The target is a peroxiredoxin from Bacillales.

Target sequence: MSREQAPDFCLPTLNKDQTVCLHDLRGKAVLLSFWVTWCPSCQADLPKKEVFARSLDASRFAFYTINVTGREADPDRVEPFIREHGYRFPVLLDHGRSTYDAYEISSVPTSVLINPEGRIVGRYGEETPFTDVIQDLGRLLG

Starting binder: MTKREVKRLMRRRLKRLKKRRGMSDEQYEMMYEMMSALMDEMDAEEGEEEMEELLEILALMMKN

Computed backbone of the complex, before any changes:
């Protein structure tokens, strides 16, 4: 019984200068965080993700946020939101809600932890303390 | 230990880590900020052991 294979994706970065594909991240633990600008729980969650992203060594670990553009009232508001908050964490733009749906996400914020072999090993909703996510990540990196 | 005491211990451990690894002031501040946020989630009764574990994990993820 193998763990669930993470659905592949190739998504553009917020400024559209790059495309990030999950299949290119094999060999690294990957944390994905799904969010939208208007969600109060997302807004409360993002500051910790910003501090986390600034701390990372990307050689063994990848962190990306995925804005669910198909759930935005106006996707053109994503860039101003990021700028106004001074966020520097990576932002990928979903194709509508295609990745959100493929990952069977039902609410935001939701994070998904993927091991270096590309399998989902954790799913975390808004009620999960970030310390639990960090501890799970530590088990993958150790 | 109280949460305040555990945070004080965390600050001491992080200062030692900064010295041993030659961390820049920016790296130290980022780790301090992350640890502070994580410890704010912790119950007052969660102790030194959880703080030490989180610090070890973040040190593994730190640049440099």
């Amino acid at each position: 019984m193998s763990r669930e294979q993470a659905p592949d994706f190739c998504l553009p970065t917020l400024n559209k200068d790059q495309t990030v594909c999950l299949h290119d991240l094999r060999g690294k633990a990957v944390l994905l965080s799904f969010w939208v600008t208007w969600c109060p729980s997302c807004q409360a969650d993002l500051p910790k993700k910003e501090v986390f992203a600034r701390s990372l060594d990307a050689s063994r670990f990848a962190f990306y946020t995925i804005n669910v553009t198909g759930r935005e009232a106006d996707p053109d508001r994503v860039e101003p939101f990021i700028r106004e908050h001074g966020y520097r964490f990576p932002v990928l733009l979903d194709h509508g809600r295609s990745t959100y749906d493929a990952y069977e996400i039902s609410s935001v914020p939701t994070s998904v932890l993927i091991n270096p072999e590309g399998r989902i090993v954790g799913r975390y909703g808004e009620e999960t303390p970030f310390t639990d996510v960090i501890q799970d990540l530590g088990r993958l990196l150790g | 230990m109280t949460k305040r005491e555990v945070k004080r211990l965390m600050r001491r451990r992080l200062k030692r880590l900064k010295k041993r690894r030659g961390m820049s002031d920016e790296q130290y501040e980022m780790m301090y900020e992350m640890m502070s946020a994580l410890m704010d989630e912790m119950d007052a009764e969660e102790g030194e052991e959880e703080m030490e574990e989180l610090l070890e994990i973040l040190a593994l993820m730190m640049k440099n």

Every structure and outcome here is computed rather than measured, with each mutation's effect inferred from the modelled interface.

What would you expect with serine in place of the binder's Met34 and leucine in place of Met62?

Prediction: Weaker binding, probably. Met34, on the second helix, rests on the target's Val51, Phe52 and Phe130, while Met62, in the tail, only grazes the surface. The mutant has no reliable modelled pose. Small, polar serine would leave that oily patch poorly covered, though either mutation could be responsible. The starting binder remains the working design.

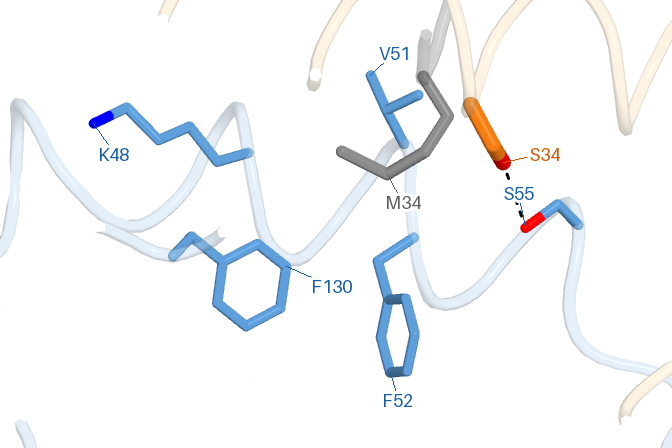
Serine in place of Met34 near the target's Val51, Phe52 and Phe130, with the old side chain gray, the new one orange and target residues blue. Here and below, any dashes link polar atoms that lie close in one sampled model; only those that persist from model to model count as bonds in the text.

What's the likely effect of asparagine in place of Lys63, in the binder's tail?

Prediction: Likely no real change. Lysine lies against the target's Leu56 and Asp57, whereas asparagine touches only Asp57. Neither the extra reach nor the positive charge seems important. Lys63 stays.

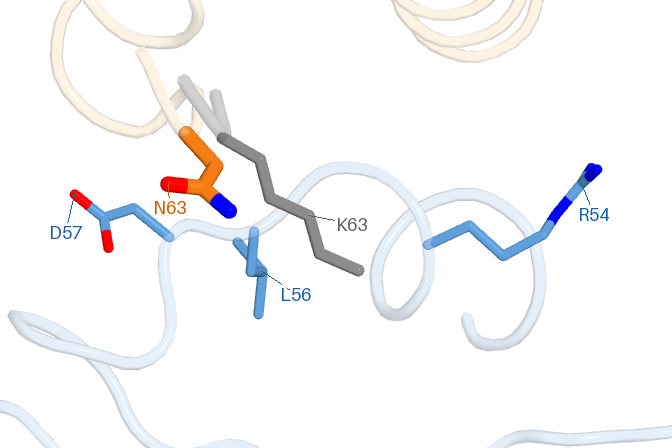
Asparagine in place of Lys63, with the target's Arg54, Leu56 and Asp57.

Do asparagine in place of the binder's Ile57 and lysine in place of Met62 leave binding intact?

Prediction: No, they impair it severely. Ile57, on the third helix, sits against the target's Ile134, Gln135 and Gly138, and the mutant cannot be placed with confidence. Losing that hydrophobic cover seems a likelier cause than altering the lightly engaged Met62, but the two are not separated. Both mutations are dropped.

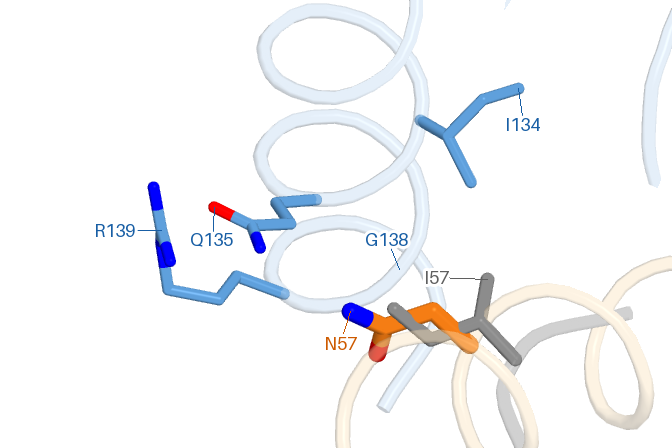
Asparagine in place of Ile57, with the target's Ile134, Gln135 and Gly138.

With tyrosine in place of both Glu33 and Met34, is the binder better, worse or equivalent?

Prediction: Worse. Glu33 touches the target's Val51 and forms a salt bridge with its Arg54, while Met34 covers the hydrophobic patch. Tyrosine lacks glutamate's charge, and its rigid ring may fit less readily than flexible methionine. With no dependable pose, this remains conjecture. Neither mutation is kept.

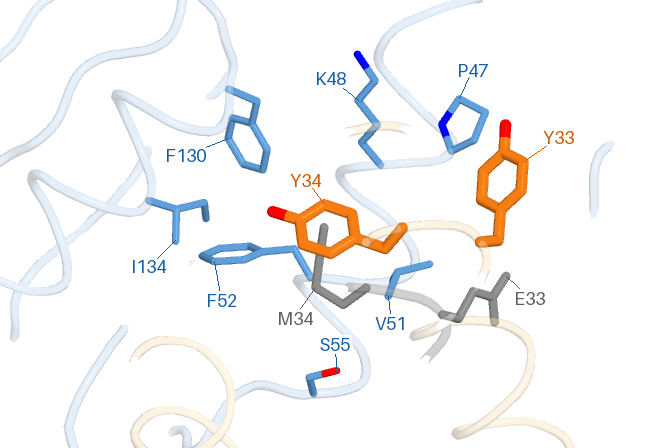
Tyrosines in place of Glu33 and Met34, with the target's Val51, Phe52 and Phe130.

Does a design with leucine in place of Met30 retain, exceed or fall short of the working design's binding?

Prediction: It exceeds it. On the binder's second helix, both side chains lean on the target's Arg54, and the mutant actually loses Glu33's salt bridge to that arginine. The contacts do not explain the gain, though leucine's fewer rotatable bonds may make it less costly to hold still. Leu30 joins the working design.

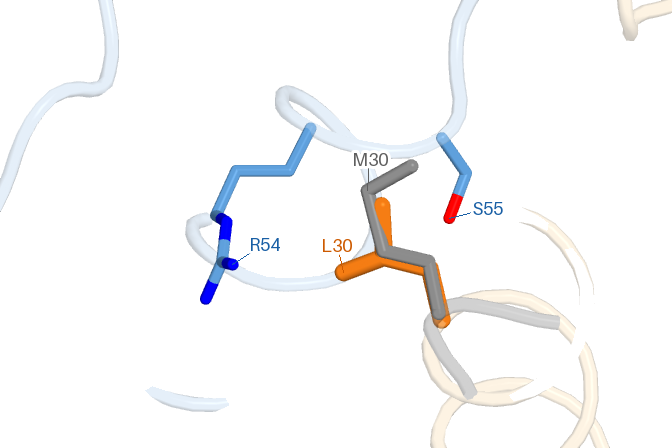
Leucine in place of Met30, with the target's Arg54 and Ser55.

What would you expect with isoleucine in place of the binder's Met61 and threonine in place of Met62?

Prediction: Stronger binding, probably. At the end of the third helix, Ile61 keeps methionine's contacts with the target's Phe52, Leu56, Leu137 and Leu141, and its backbone hydrogen bond to Asp57. Thr62 settles against the target's Ser55, which methionine only brushed.

New hydrogen bonds also link the binder's Gln27 and Lys63 to the backbone of Ser55, and the backbone of its Leu60 to the target's Arg60. The pair may seat the tail more snugly, and both are carried forward.

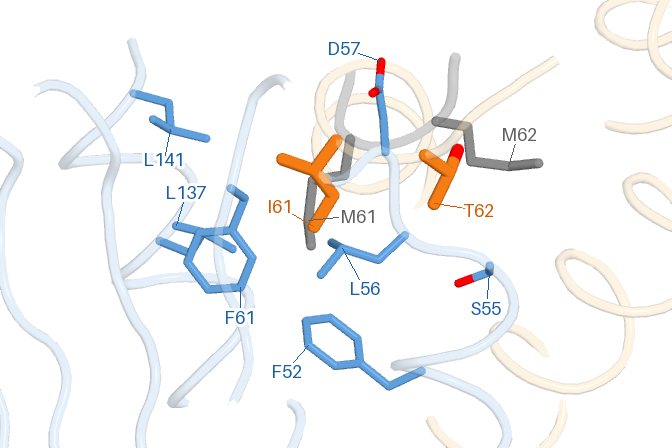
Isoleucine in place of Met61 and threonine in place of Met62, with the target's Phe52, Ser55, Leu137 and Leu141.

What's the likely effect of tryptophan in place of the binder's Leu60 and methionine in place of Lys63?

Prediction: Likely a loss in binding. Late in the third helix, Trp60 lies against the target's Arg60 and Leu141, but the backbone hydrogen bond to Arg60 disappears. Met63 hardly reaches the target's Asp57, and both it and the binder's Gln27 lose their bonds to Ser55. The ring's added contact apparently cannot offset a loosened tail. Neither mutation stays.

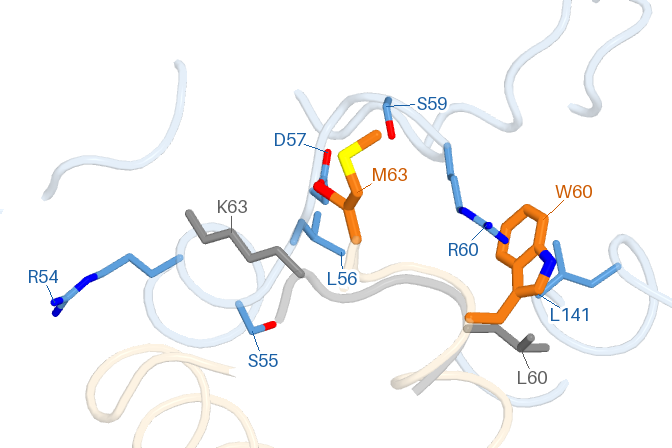
Tryptophan in place of Leu60 and methionine in place of Lys63, with the target's Ser55, Asp57, Arg60 and Leu141.

Do isoleucine in place of the binder's Ala37 and lysine in place of Leu60 leave binding intact?

Prediction: Yes, and they improve it. Ala37, on the second helix, has no stable contact, whereas isoleucine reaches the target's Lys48 and Val51, plausibly filling a gap with hydrocarbon. Lys60 gives up the backbone bond to the target's Arg60 and rests on Leu141. Tryptophan touched Leu141 too, so that contact alone guarantees nothing. Both mutations enter the working design and share the credit.

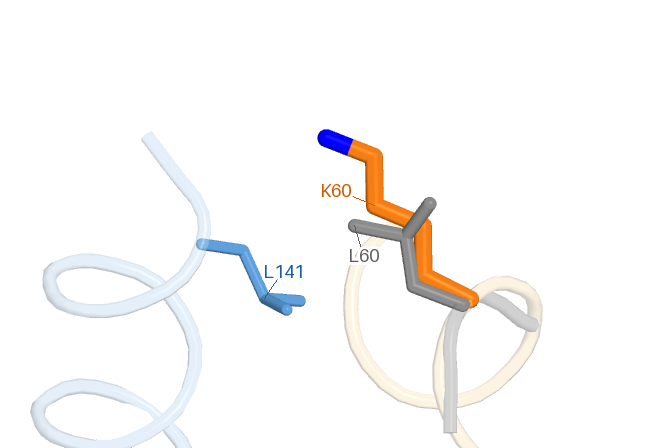
Lysine in place of Leu60, with the target's Leu141.

With aspartate in place of Glu45, is the binder better, worse or equivalent?

Prediction: Equivalent. This position, early in the binder's third helix, has no lasting contact with the target in either form. The mutation shortens the side chain while preserving its charge. Glu45 stays.

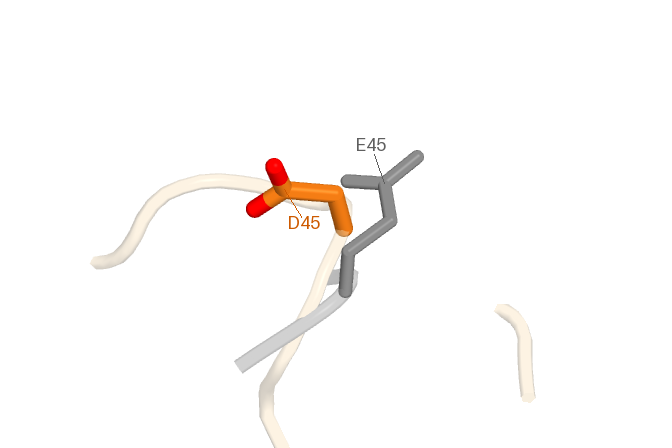
Aspartate in place of Glu45, with no target residue close enough to draw.

Does a design with valine in place of the binder's Glu48 retain, exceed or fall short of the working design's binding?

Prediction: It retains it. Neither side chain engages the target from this part of the third helix, so the added hydrophobicity has no partner. Elsewhere, the binder's Gln27 touches the target's Ser55 and Ile61 touches Leu137, without evident benefit. The mutation is set aside.

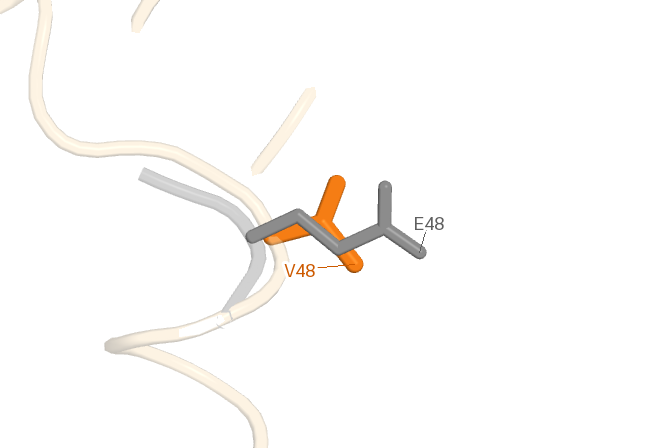
Valine in place of Glu48, with no target residue near enough to show.

What would you expect with methionine in place of Glu50, on the binder's third helix?

Prediction: Stronger binding, probably. Glutamate only skims the target's Thr131 and Gln135, while methionine lies against both. An uncharged, flexible chain is probably easier to bury there than a carboxylate.

The second helix adjusts too. Its Glu33 regains the salt bridge to the target's Arg54 as Glu26 loses one, Met34 reaches Ile134, Met42 replaces Glu41 in packing against Thr131, and Gln27 loses its bond to Ser55. Met50 is carried forward.

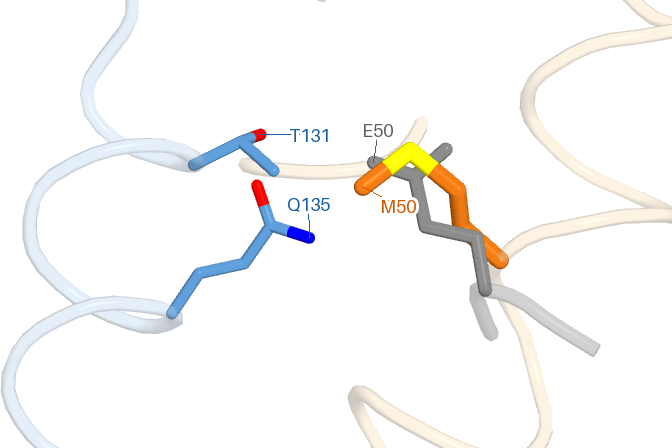
Methionine in place of Glu50, with the target's Thr131 and Gln135.

What's the likely effect of arginine in place of the binder's Leu30 and phenylalanine in place of Ile37?

Prediction: Likely a loss in binding. Leu30 touches the target's Arg54 and Ser55, but arginine keeps only Ser55, perhaps because like charges repel. Phe37 meets the same target residues as isoleucine, Lys48 and Val51, so its bulk brings no new partner. Among other shifts, the binder's Lys63 loses a hydrogen bond to the backbone of Arg54. Either mutation could be at fault, and both are dropped.

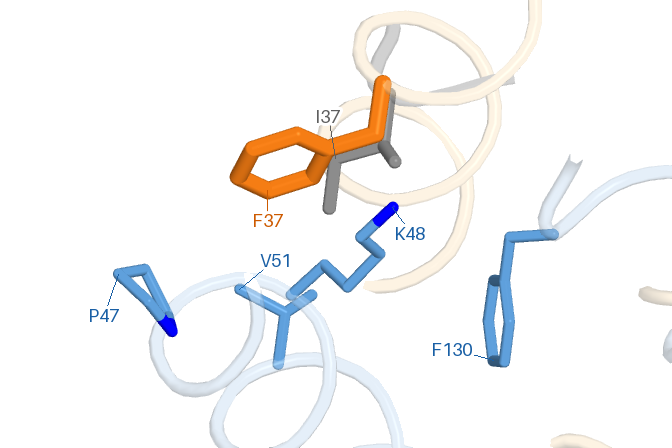
Phenylalanine in place of Ile37, with the target's Lys48, Val51 and Phe130.

Does lysine in place of Gln27, on the binder's second helix, leave binding intact?

Prediction: Yes, and it improves it. By this stage Gln27 has no persistent contact with the target, and lysine makes none either. The binder's Met34 even loses touch with the target's Ile134, so the contacts leave the gain unexplained. Lys27 joins the working design.

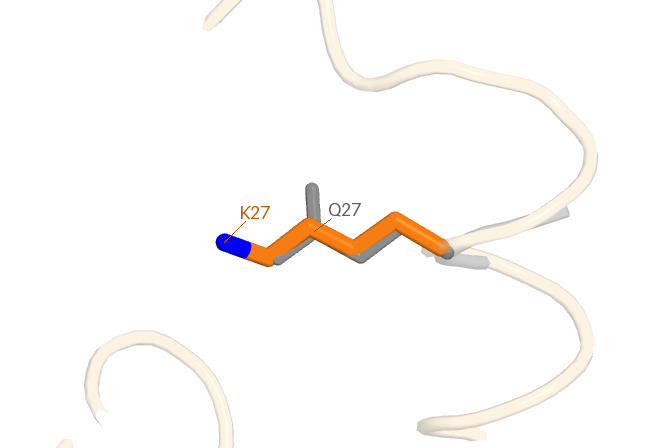
Lysine in place of Gln27, with no target residue close enough to draw.

With glutamate in place of Thr62, is the binder better, worse or equivalent?

Prediction: Worse. Both tail residues rest on the target's Ser55. The binder's Glu33 and Ile61 pick up contacts with Val51 and Leu56, but Lys63 loses its hydrogen bond to the backbone of the target's Arg54. A longer, negative side chain near the target's Asp57 may unsettle the tail. Thr62 stays.

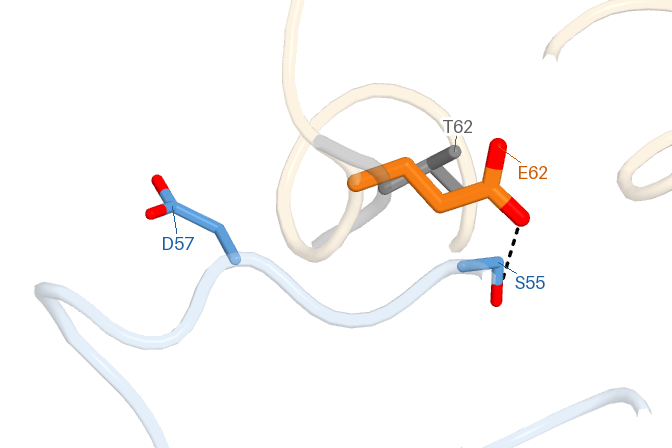
Glutamate in place of Thr62, with the target's Ser55 and Asp57.

Does a design with arginine in place of the binder's Lys63 retain, exceed or fall short of the working design's binding?

Prediction: It retains it. Arginine preserves lysine's hydrogen bonds to the backbone of the target's Arg54 and Ser55, and adds packing against Ser55 and Asp57. As with asparagine earlier, changing the packing here seems to matter little. Lys63 remains.

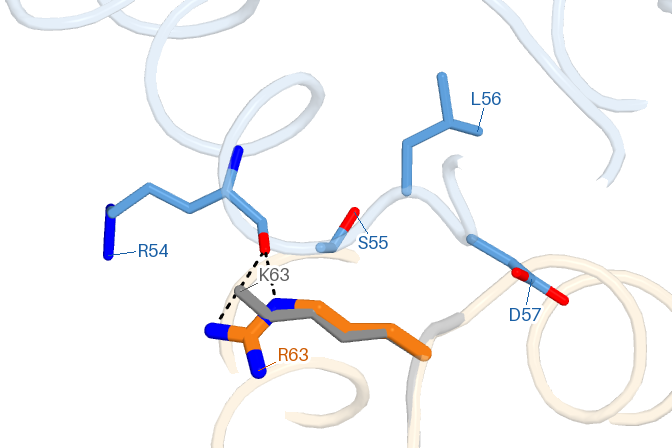
Arginine in place of Lys63, with the target's Arg54, Ser55 and Asp57.

What would you expect with lysine in place of the binder's Leu30 and glutamate in place of Ile57?

Prediction: Weaker binding, probably. Like arginine, Lys30 keeps the target's Ser55 but loses Arg54. Glu57 still touches the target's Gly138, but trades Ile134 for Gln135 and a hydrogen bond to the backbone of Arg139.

The binder's Glu53 gains a salt bridge to Arg139, while Met50 leaves Gln135 and Lys63 loses its bond to Arg54. The new polar links apparently do not repay these losses, though neither mutation is isolated. Both are discarded.

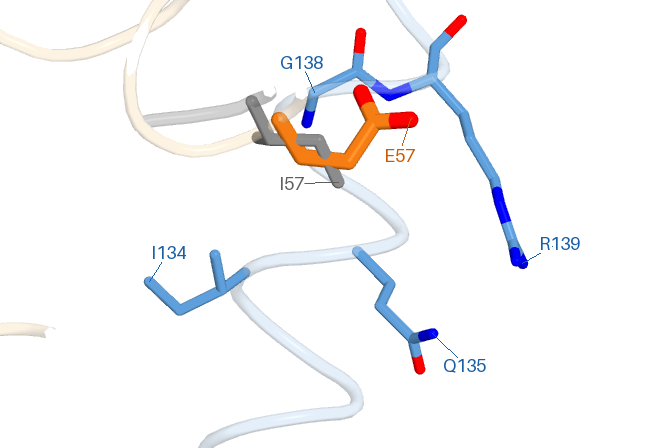
Glutamate in place of Ile57, with the target's Ile134, Gln135, Gly138 and Arg139.

The best design overall carries Lys27, Leu30, Ile37, Met50, Lys60, Ile61 and Thr62. It is predicted to bind far better than the starting binder, with a confidently modelled interface.

Final binder: MTKREVKRLMRRRLKRLKKRRGMSDEKYELMYEMMSILMDEMDAEEGEEMMEELLEILAKITKN

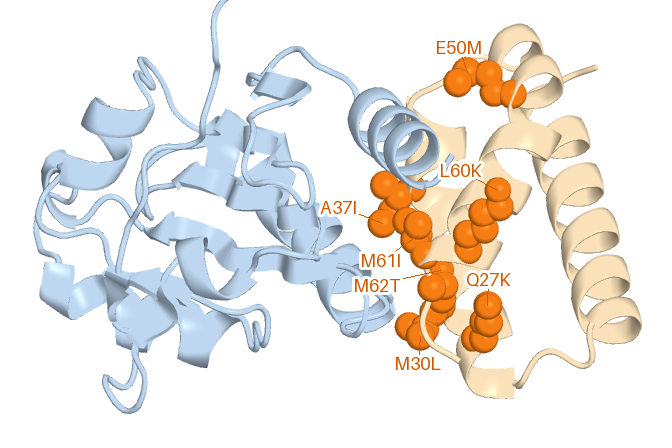
The whole final complex, with the target pale blue, the binder pale orange and the side chains that differ from the start as orange spheres.

What does this target want from a binder? The predictions favor hydrophobic side chains along two helices. On the second, Met34 covers the target's Val51, Phe52 and Phe130, Ile37 meets Lys48 and Val51, and Leu38 lies on Phe130, Thr131 and Ile134. Leucine suits position 30, against the target's Arg54 and Ser55. On the third, Met50 and Leu54 cover the target's Thr131, Ile57 meets Ile134 and Gly138, and Ile61 touches Phe61.

Polar links frame this core. The binder's Glu33 pairs with the target's Arg54, Glu41 pairs with Lys48 and hydrogen-bonds to Phe130 and Thr131, and Glu53 bonds to Gln135, though none was mutated alone. Compact, neutral Thr62 is favored in a tail that bonds to the backbone of the target's Arg54 and Ser55. Lys27 is favored for reasons unclear, and positions 45 and 48 tolerate the changes tried.

The predictions argue against glutamate at binder position 62. Less firmly, because these mutations came in pairs, they discourage positive charge at 30, serine or tyrosine at 34, polar residues at 57, and bulky rings at 33, 37 or 60.